User: The target is a tRNA 5-hydroxyuridine methyltransferase from Eubacteriales, possibly just one domain: MNITNDLVTEYINHRYQPVNDRLDQLRQLGEQDNVPIILKETETFLNMVLALKRPQKILEVGTAIGYSSLYFAERCQKAEIYTIEKNEYAVNSARHNIAAAGLEHRIHSLFGDGQEQIEKLRDQGVDGFDFVFIDAAKSHYKRFFDAAITICEKNALIVSDNILQRAMTASDKYDTNGKHRTNIKKMREYVDYIVNDRTLDTSLMSIGDGIAVSIYRG
The starting minibinder is: MTPEELQALRQQVAKLFEYYDNFDDENIDAQQAEAMAELRGILARYRDANPEIAALLRRLNRIGAGDHEGFDRLISALGRFLFRKRMAS

The predicted pose of the binder on its target:
Amino acid sequence: MNITNDLVTEYINHRYQPVNDRLDQLRQLGEQDNVPIILKETETFLNMVLALKRPQKILEVGTAIGYSSLYFAERCQKAEIYTIEKNEYAVNSARHNIAAAGLEHRIHSLFGDGQEQIEKLRDQGVDGFDFVFIDAAKSHYKRFFDAAITICEKNALIVSDNILQRAMTASDKYDTNGKHRTNIKKMREYVDYIVNDRTLDTSLMSIGDGIAVSIYRG
Amino acid sequence: MTPEELQALRQQVAKLFEYYDNFDDENIDAQQAEAMAELRGILARYRDANPEIAALLRRLNRIGAGDHEGFDRLISALGRFLFRKRMAS
Repeated sequence: MNITNDLVTEYINHRYQPVNDRLDQLRQLGEQDNVPIILKETETFLNMVLALKRPQKILEVGTAIGYSSLYFAERCQKAEIYTIEKNEYAVNSARHNIAAAGLEHRIHSLFGDGQEQIEKLRDQGVDGFDFVFIDAAKSHYKRFFDAAITICEKNALIVSDNILQRAMTASDKYDTNGKHRTNIKKMREYVDYIVNDRTLDTSLMSIGDGIAVSIYRG
Repeated sequence: MTPEELQALRQQVAKLFEYYDNFDDENIDAQQAEAMAELRGILARYRDANPEIAALLRRLNRIGAGDHEGFDRLISALGRFLFRKRMAS
């Protein structure tokens, strides 16, 4: 279900415009396959955030089929994007889509666990990330965040998508089947952590499926 | 398999992959048992439509409850199968 009223969501999304035809087609294909792709509300919010931040080095945890990676590359023409995916179908699909767009030189697709791949980047001396997008396994946001911080510069933005999990994070009553208890627990712990940590300046917003934006103050 | 059957399979497996990605050390045995049961149901629907799916189902049925590496390898093999079929269509 939507976090916001369905009519409000429909009204706003009626004004949505995709970045280009390639991304529009990729969204349609992903939606047909139930592949997780950022919501149109989330993308609309990110349009503003990216225009203000103008990131140069983006870390994405959760490539899926590459929609967000391609979106970042299109909105941030000078950025290098490092994107991590653990699922073999997804990473192969993303690499295909990145190659079809001619963006392999700016979008670096990493196959593996998010924490492990970030640690490898650190060991290779790849750091200085000024923007992080976490949109991966909901029970693992804390360990992805902790890893990402080690390669971020001060004042990096860390964006955590889907933190409300169709409202289940806010109340157990929305977990009607009881099948999401671990995800709910872990996400609540993560949200409490980023709101209370003194090195972070965090804002929570009920946009799309919930977004947290944390500024890393160091 | 028809394009429609492949699409339905991709849709069902996408939700399973999301659950698999959320495995954690504290609950992994129960999480894997649940994922394996669901995947058996998914693959069984298509076993007669494609011999590779039948083979994946037979592999799944031989994976022991605590064999996390075996299940990881099966998930990878399923991912490779789906990608190959996507590119061929």
Where do they meet?

Advisor: The binder's helix 1 runs past target residues Q32 to N34 and N87, and its end and the following loop meet A137 to H140. Helix 4 lies against target E88, Y89, N92, S93 and H96. All structures and binding effects here are computed, not measured.

User: Swaps are in the binder, the residues they touch are the target's, and each variant is compared with the best design so far. What about R80N with R86Y?

Advisor: R80 forms a salt bridge with E88, while R86 grazes L29 and Y89. The pair is predicted to weaken binding greatly. Neither new residue makes much contact. Losing the bridge may matter, though the swaps cannot be separated.

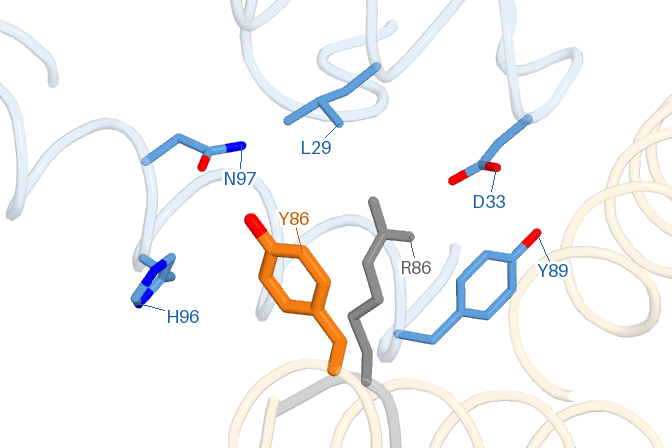
R86Y near target L29, D33, Y89, H96 and N97, with the old side chain gray, the new one orange and target residues blue. Dashes in these pictures mark polar contacts in a single prediction; the text counts only contacts that most of the models share.

User: And Q7L?

Advisor: Q7, in helix 1, only brushes Q32 and D33. Leucine is predicted to strengthen binding and is kept. It rests against Q32, probably covering the nonpolar part of that side chain.

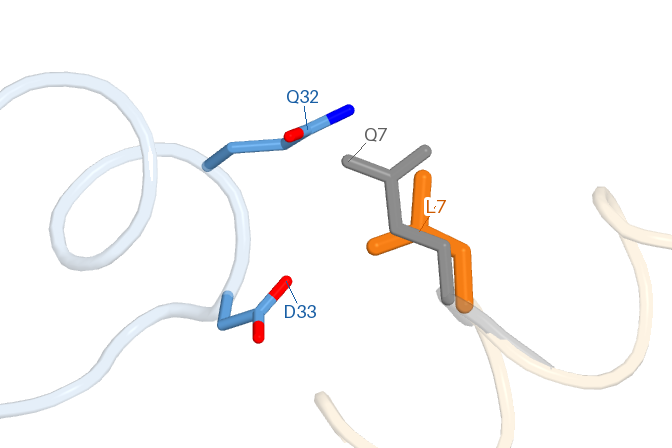
Q7L beside target Q32 and D33.

User: What does F23W do?

Advisor: Loop residue F23 hydrogen-bonds to H140 through its backbone. Predicted binding becomes much weaker. W23 keeps that bond and adds one to S139, but the binder's N22 loses a bond to the S139 backbone. The larger ring may shift the loop.

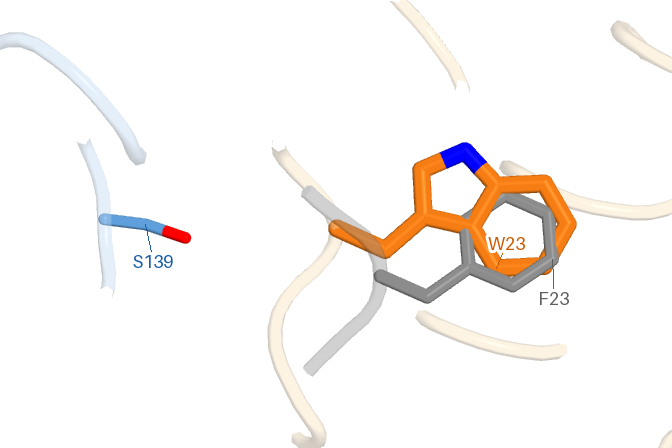
F23W beside target S139.

User: L7V with F83L?

Advisor: L7 rests on Q32, and F83 spans Y89, N92, S93 and H96. These swaps are predicted to weaken binding sharply. V7 hardly reaches Q32, L83 retains only N92 and S93, and the binder's R10 loses its salt bridge to D33. Both replacements seem too small.

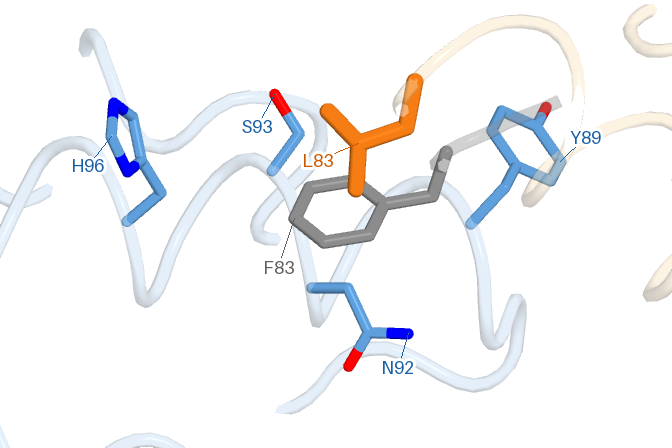
F83L among target Y89, N92, S93 and H96.

User: How about Y20D and N22D?

Advisor: Y20 skims K86, while N22 sits against A137 and hydrogen-bonds to the K138 and S139 backbone. Binding is predicted to weaken greatly, with no reliable placement of the binder. Aspartate lacks asparagine's side-chain hydrogen-bond donor, which could contribute.

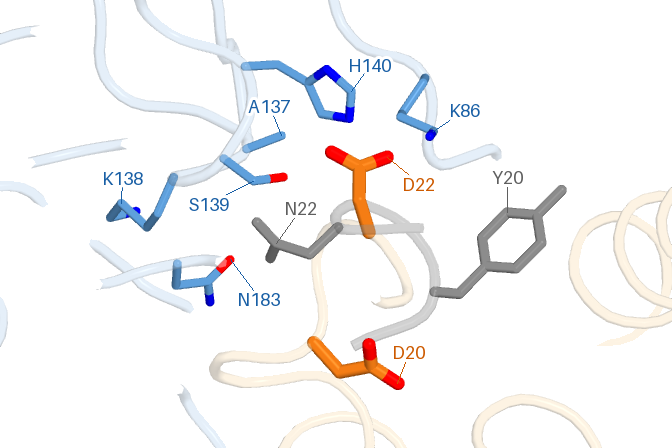
N22D and Y20D with target K86, A137 to H140 and N183.

User: L82P plus F83I?

Advisor: L82 leans on Y89, beside F83's patch running from Y89 to H96. A large loss of binding is predicted, and the complex is uncertain. Proline may disrupt helix 4, and isoleucine lacks the broad ring.

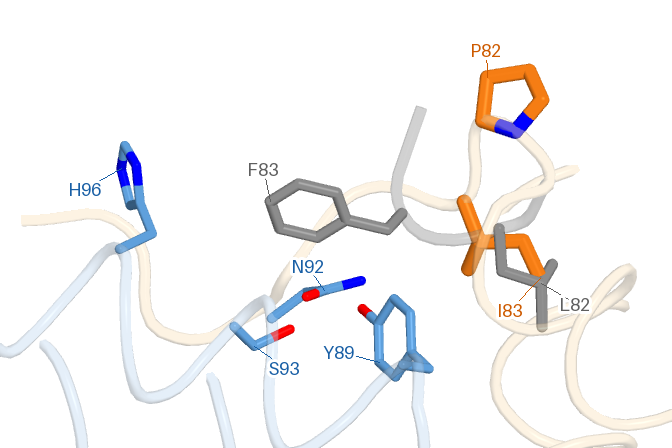
F83I and L82P, laid onto the earlier pose, with target Y89, N92, S93 and H96.

User: What happens with D24R and R86K?

Advisor: D24 lightly touches H140 and T182, and R86 now forms a salt bridge with D33. The variant is predicted to bind far more weakly and has no dependable binding geometry. Reversing the loop's charge or shortening the reach to D33 could be responsible.

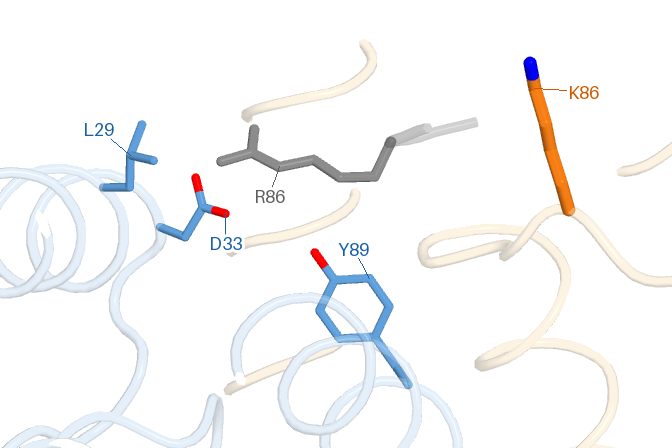
R86K, overlaid on the earlier pose, near target L29, D33 and Y89.

User: A14V with E18I?

Advisor: In helix 1, A14 grazes D33 and N34, and E18 has no lasting contact. Together the swaps are predicted to strengthen binding, so both carry forward. V14 nestles against V35 and Y89, and I18 against P36. They probably cover nonpolar surface that was underused.

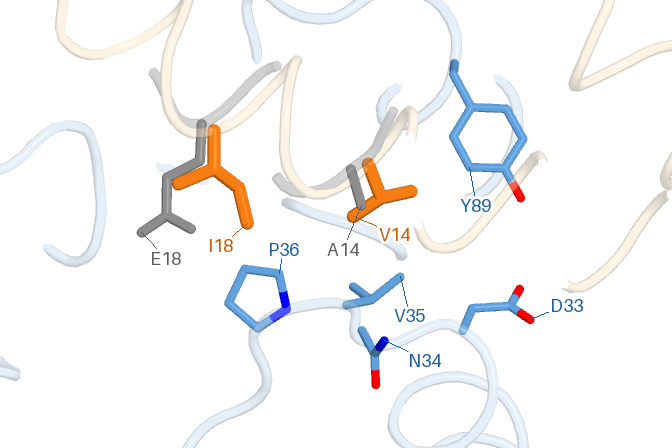
A14V and E18I with target D33 to P36 and Y89.

User: And L9F with D21A?

Advisor: L9 has no consistent target contact, while D21 lies against K86, close to the similarly charged E85. Predicted binding strengthens, and both swaps join the best design so far. F9 stays off the interface, and A21 just brushes A137 and H140. Relieved repulsion is plausible, though D21A is not tested alone.

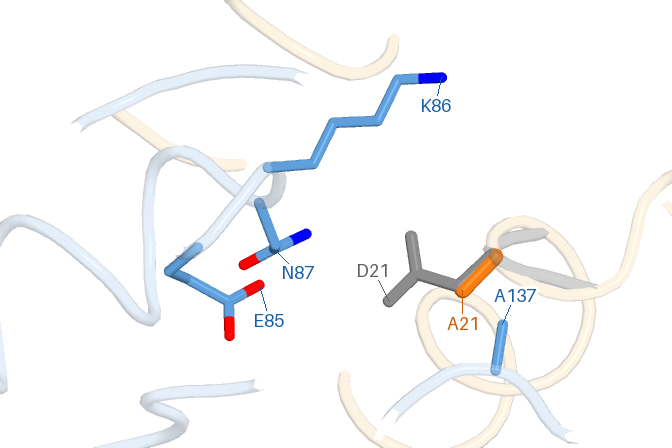
D21A near target E85, K86, N87 and A137.

User: L7Q and V14G?

Advisor: L7 contacts Q32, and V14 contacts V35 and Y89. The combination is predicted to weaken binding considerably. Q7 makes only glancing contact and G14 none that persists. Lost packing likely contributes, and glycine may loosen the helix.

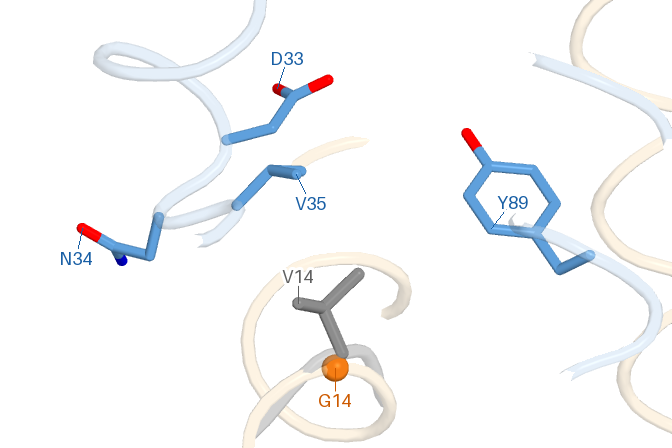
V14G near target D33 to V35 and Y89.

User: What about F23W alongside L82F?

Advisor: F23's backbone bonds to H140, and L82 lies on Y89. Much weaker binding is predicted, with the binder's position unresolved. F23W is already costly alone, so this says little about L82F.

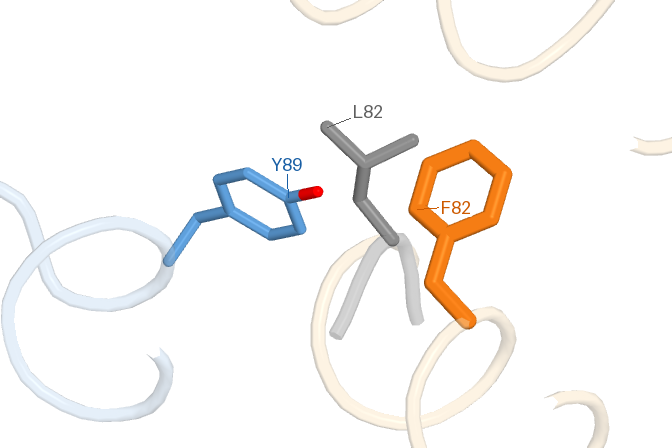
L82F beside target Y89.

User: L7R with A21W?

Advisor: L7 lies against Q32, and A21 scarcely meets A137 and H140. This pair is predicted to weaken binding substantially. R7 hydrogen-bonds to Q32 and W21 presses on N87 and A90, but the binder's Q11 loses N34 and its N22 loses a bond to S139. The added bulk may displace helix 1.

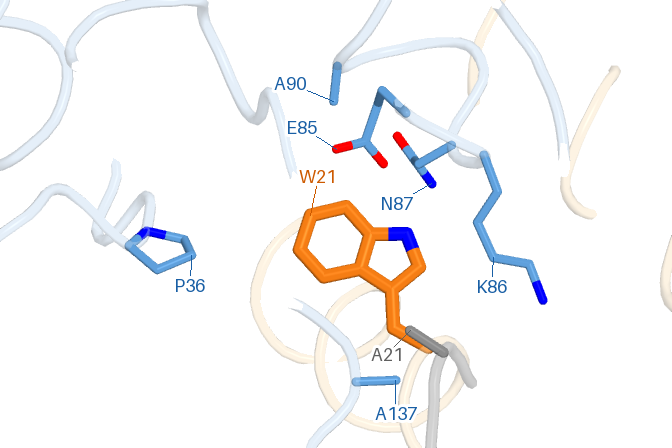
A21W among target P36, E85 to N87, A90 and A137.

User: What does G79A change?

Advisor: G79, in helix 4, is only just in contact with Y89. Alanine is predicted to weaken binding. It meets E88 and Y89, while the binder's F83 loses H96, suggesting that even a methyl group nudges the helix out of place.

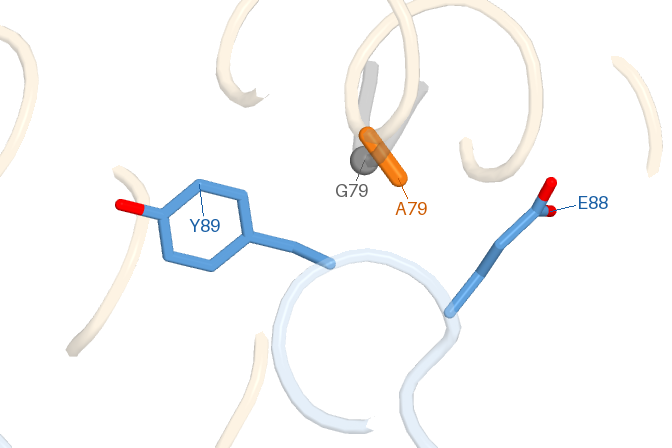
G79A beside target E88 and Y89.

User: A21D and L82T?

Advisor: A21 is at the edge of A137 and H140, and L82 covers part of Y89. Predicted binding weakens steeply, and no convincing complex emerges. Aspartate may restore repulsion with E85, while threonine offers Y89 less nonpolar surface.

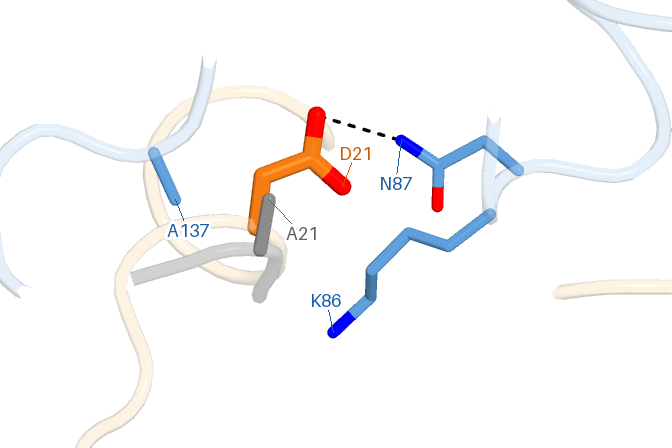
A21D near target K86, N87 and A137.

User: How do F17L and R86A fare?

Advisor: F17 lies across N87 and Y89, and R86 pairs with D33. They are predicted to weaken binding greatly. L17 retains only N87, and A86 merely grazes Y89. Either the lost ring or the lost salt bridge could explain it.

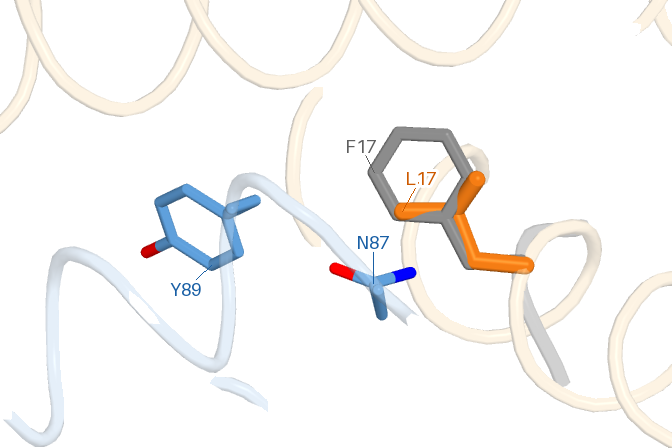
F17L beside target N87 and Y89.

User: Q11E with R80Y?

Advisor: Q11 hydrogen-bonds to the Q32 backbone and touches D33 and N34, while R80 bridges to E88. The prediction is far weaker binding, without a trustworthy arrangement. Both swaps make the binder more negative near acidic target residues, a likely penalty.

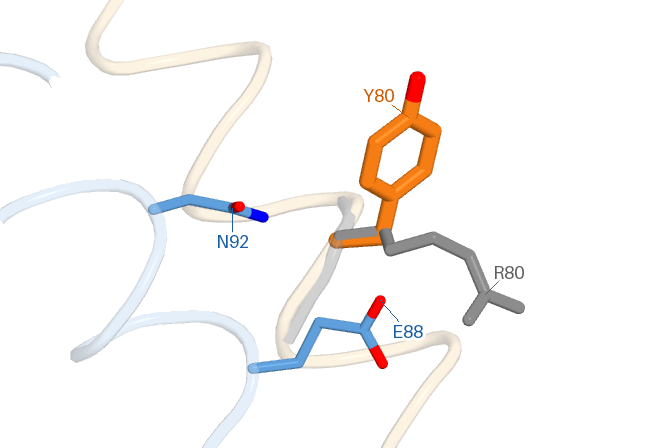
R80Y, placed on the earlier pose, near target E88 and N92.

User: And L82A with M87E?

Advisor: L82 sits on Y89, and M87 on H96. Binding is predicted to weaken a great deal, and the docking is uncertain. Both swaps remove nonpolar surface, which may loosen helix 4's hold.

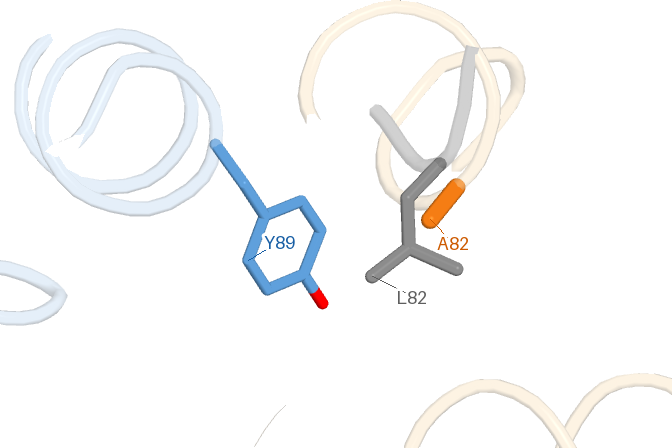
L82A, superimposed on the earlier pose, beside target Y89.

User: Which design comes out best overall?

Advisor: The one carrying Q7L, L9F, A14V, E18I and D21A: MTPEELLAFRQQVVKLFIYYANFDDENIDAQQAEAMAELRGILARYRDANPEIAALLRRLNRIGAGDHEGFDRLISALGRFLFRKRMAS
It is predicted to bind much more strongly than the start, with a confidently modelled interface.

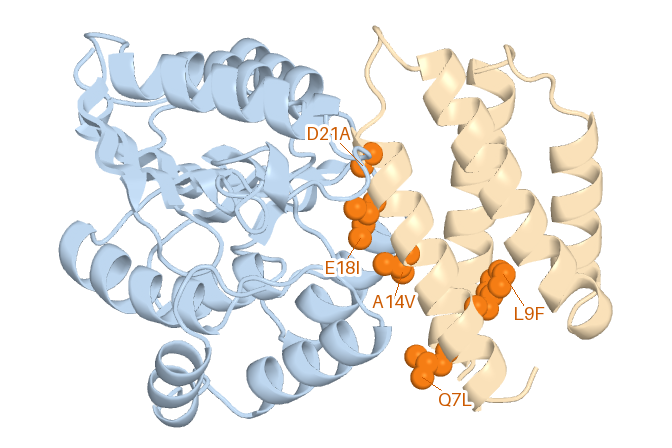
The final complex, with the target pale blue, the binder pale orange and side chains that differ from the start as orange spheres.

User: So what does this target want from a binder?

Advisor: The predictions favor nonpolar side chains along helix 1: leucine at 7 against target Q32, valine at 14 against V35 and Y89, and isoleucine at 18 against P36. Binder F17, L82 and F83 also surround target Y89, with F83 and M87 reaching H96.

Polar contacts frame this packing. Binder R10 and R86 pair with target D33, and R80 with E88. The amides of binder Q11 and N22 bond to target backbone, while the backbone of F23 and the side chain of N27 hold target H140 and T182.

The predictions also favor a small, uncharged residue at 21, glycine over alanine at 79, and phenylalanine over tryptophan at 23. They argue against shrinking the packing residues, removing the arginines or adding negative charge near the target's acids. Most of these preferences come from paired swaps, and only those at 7, 23 and 79 rest on single ones.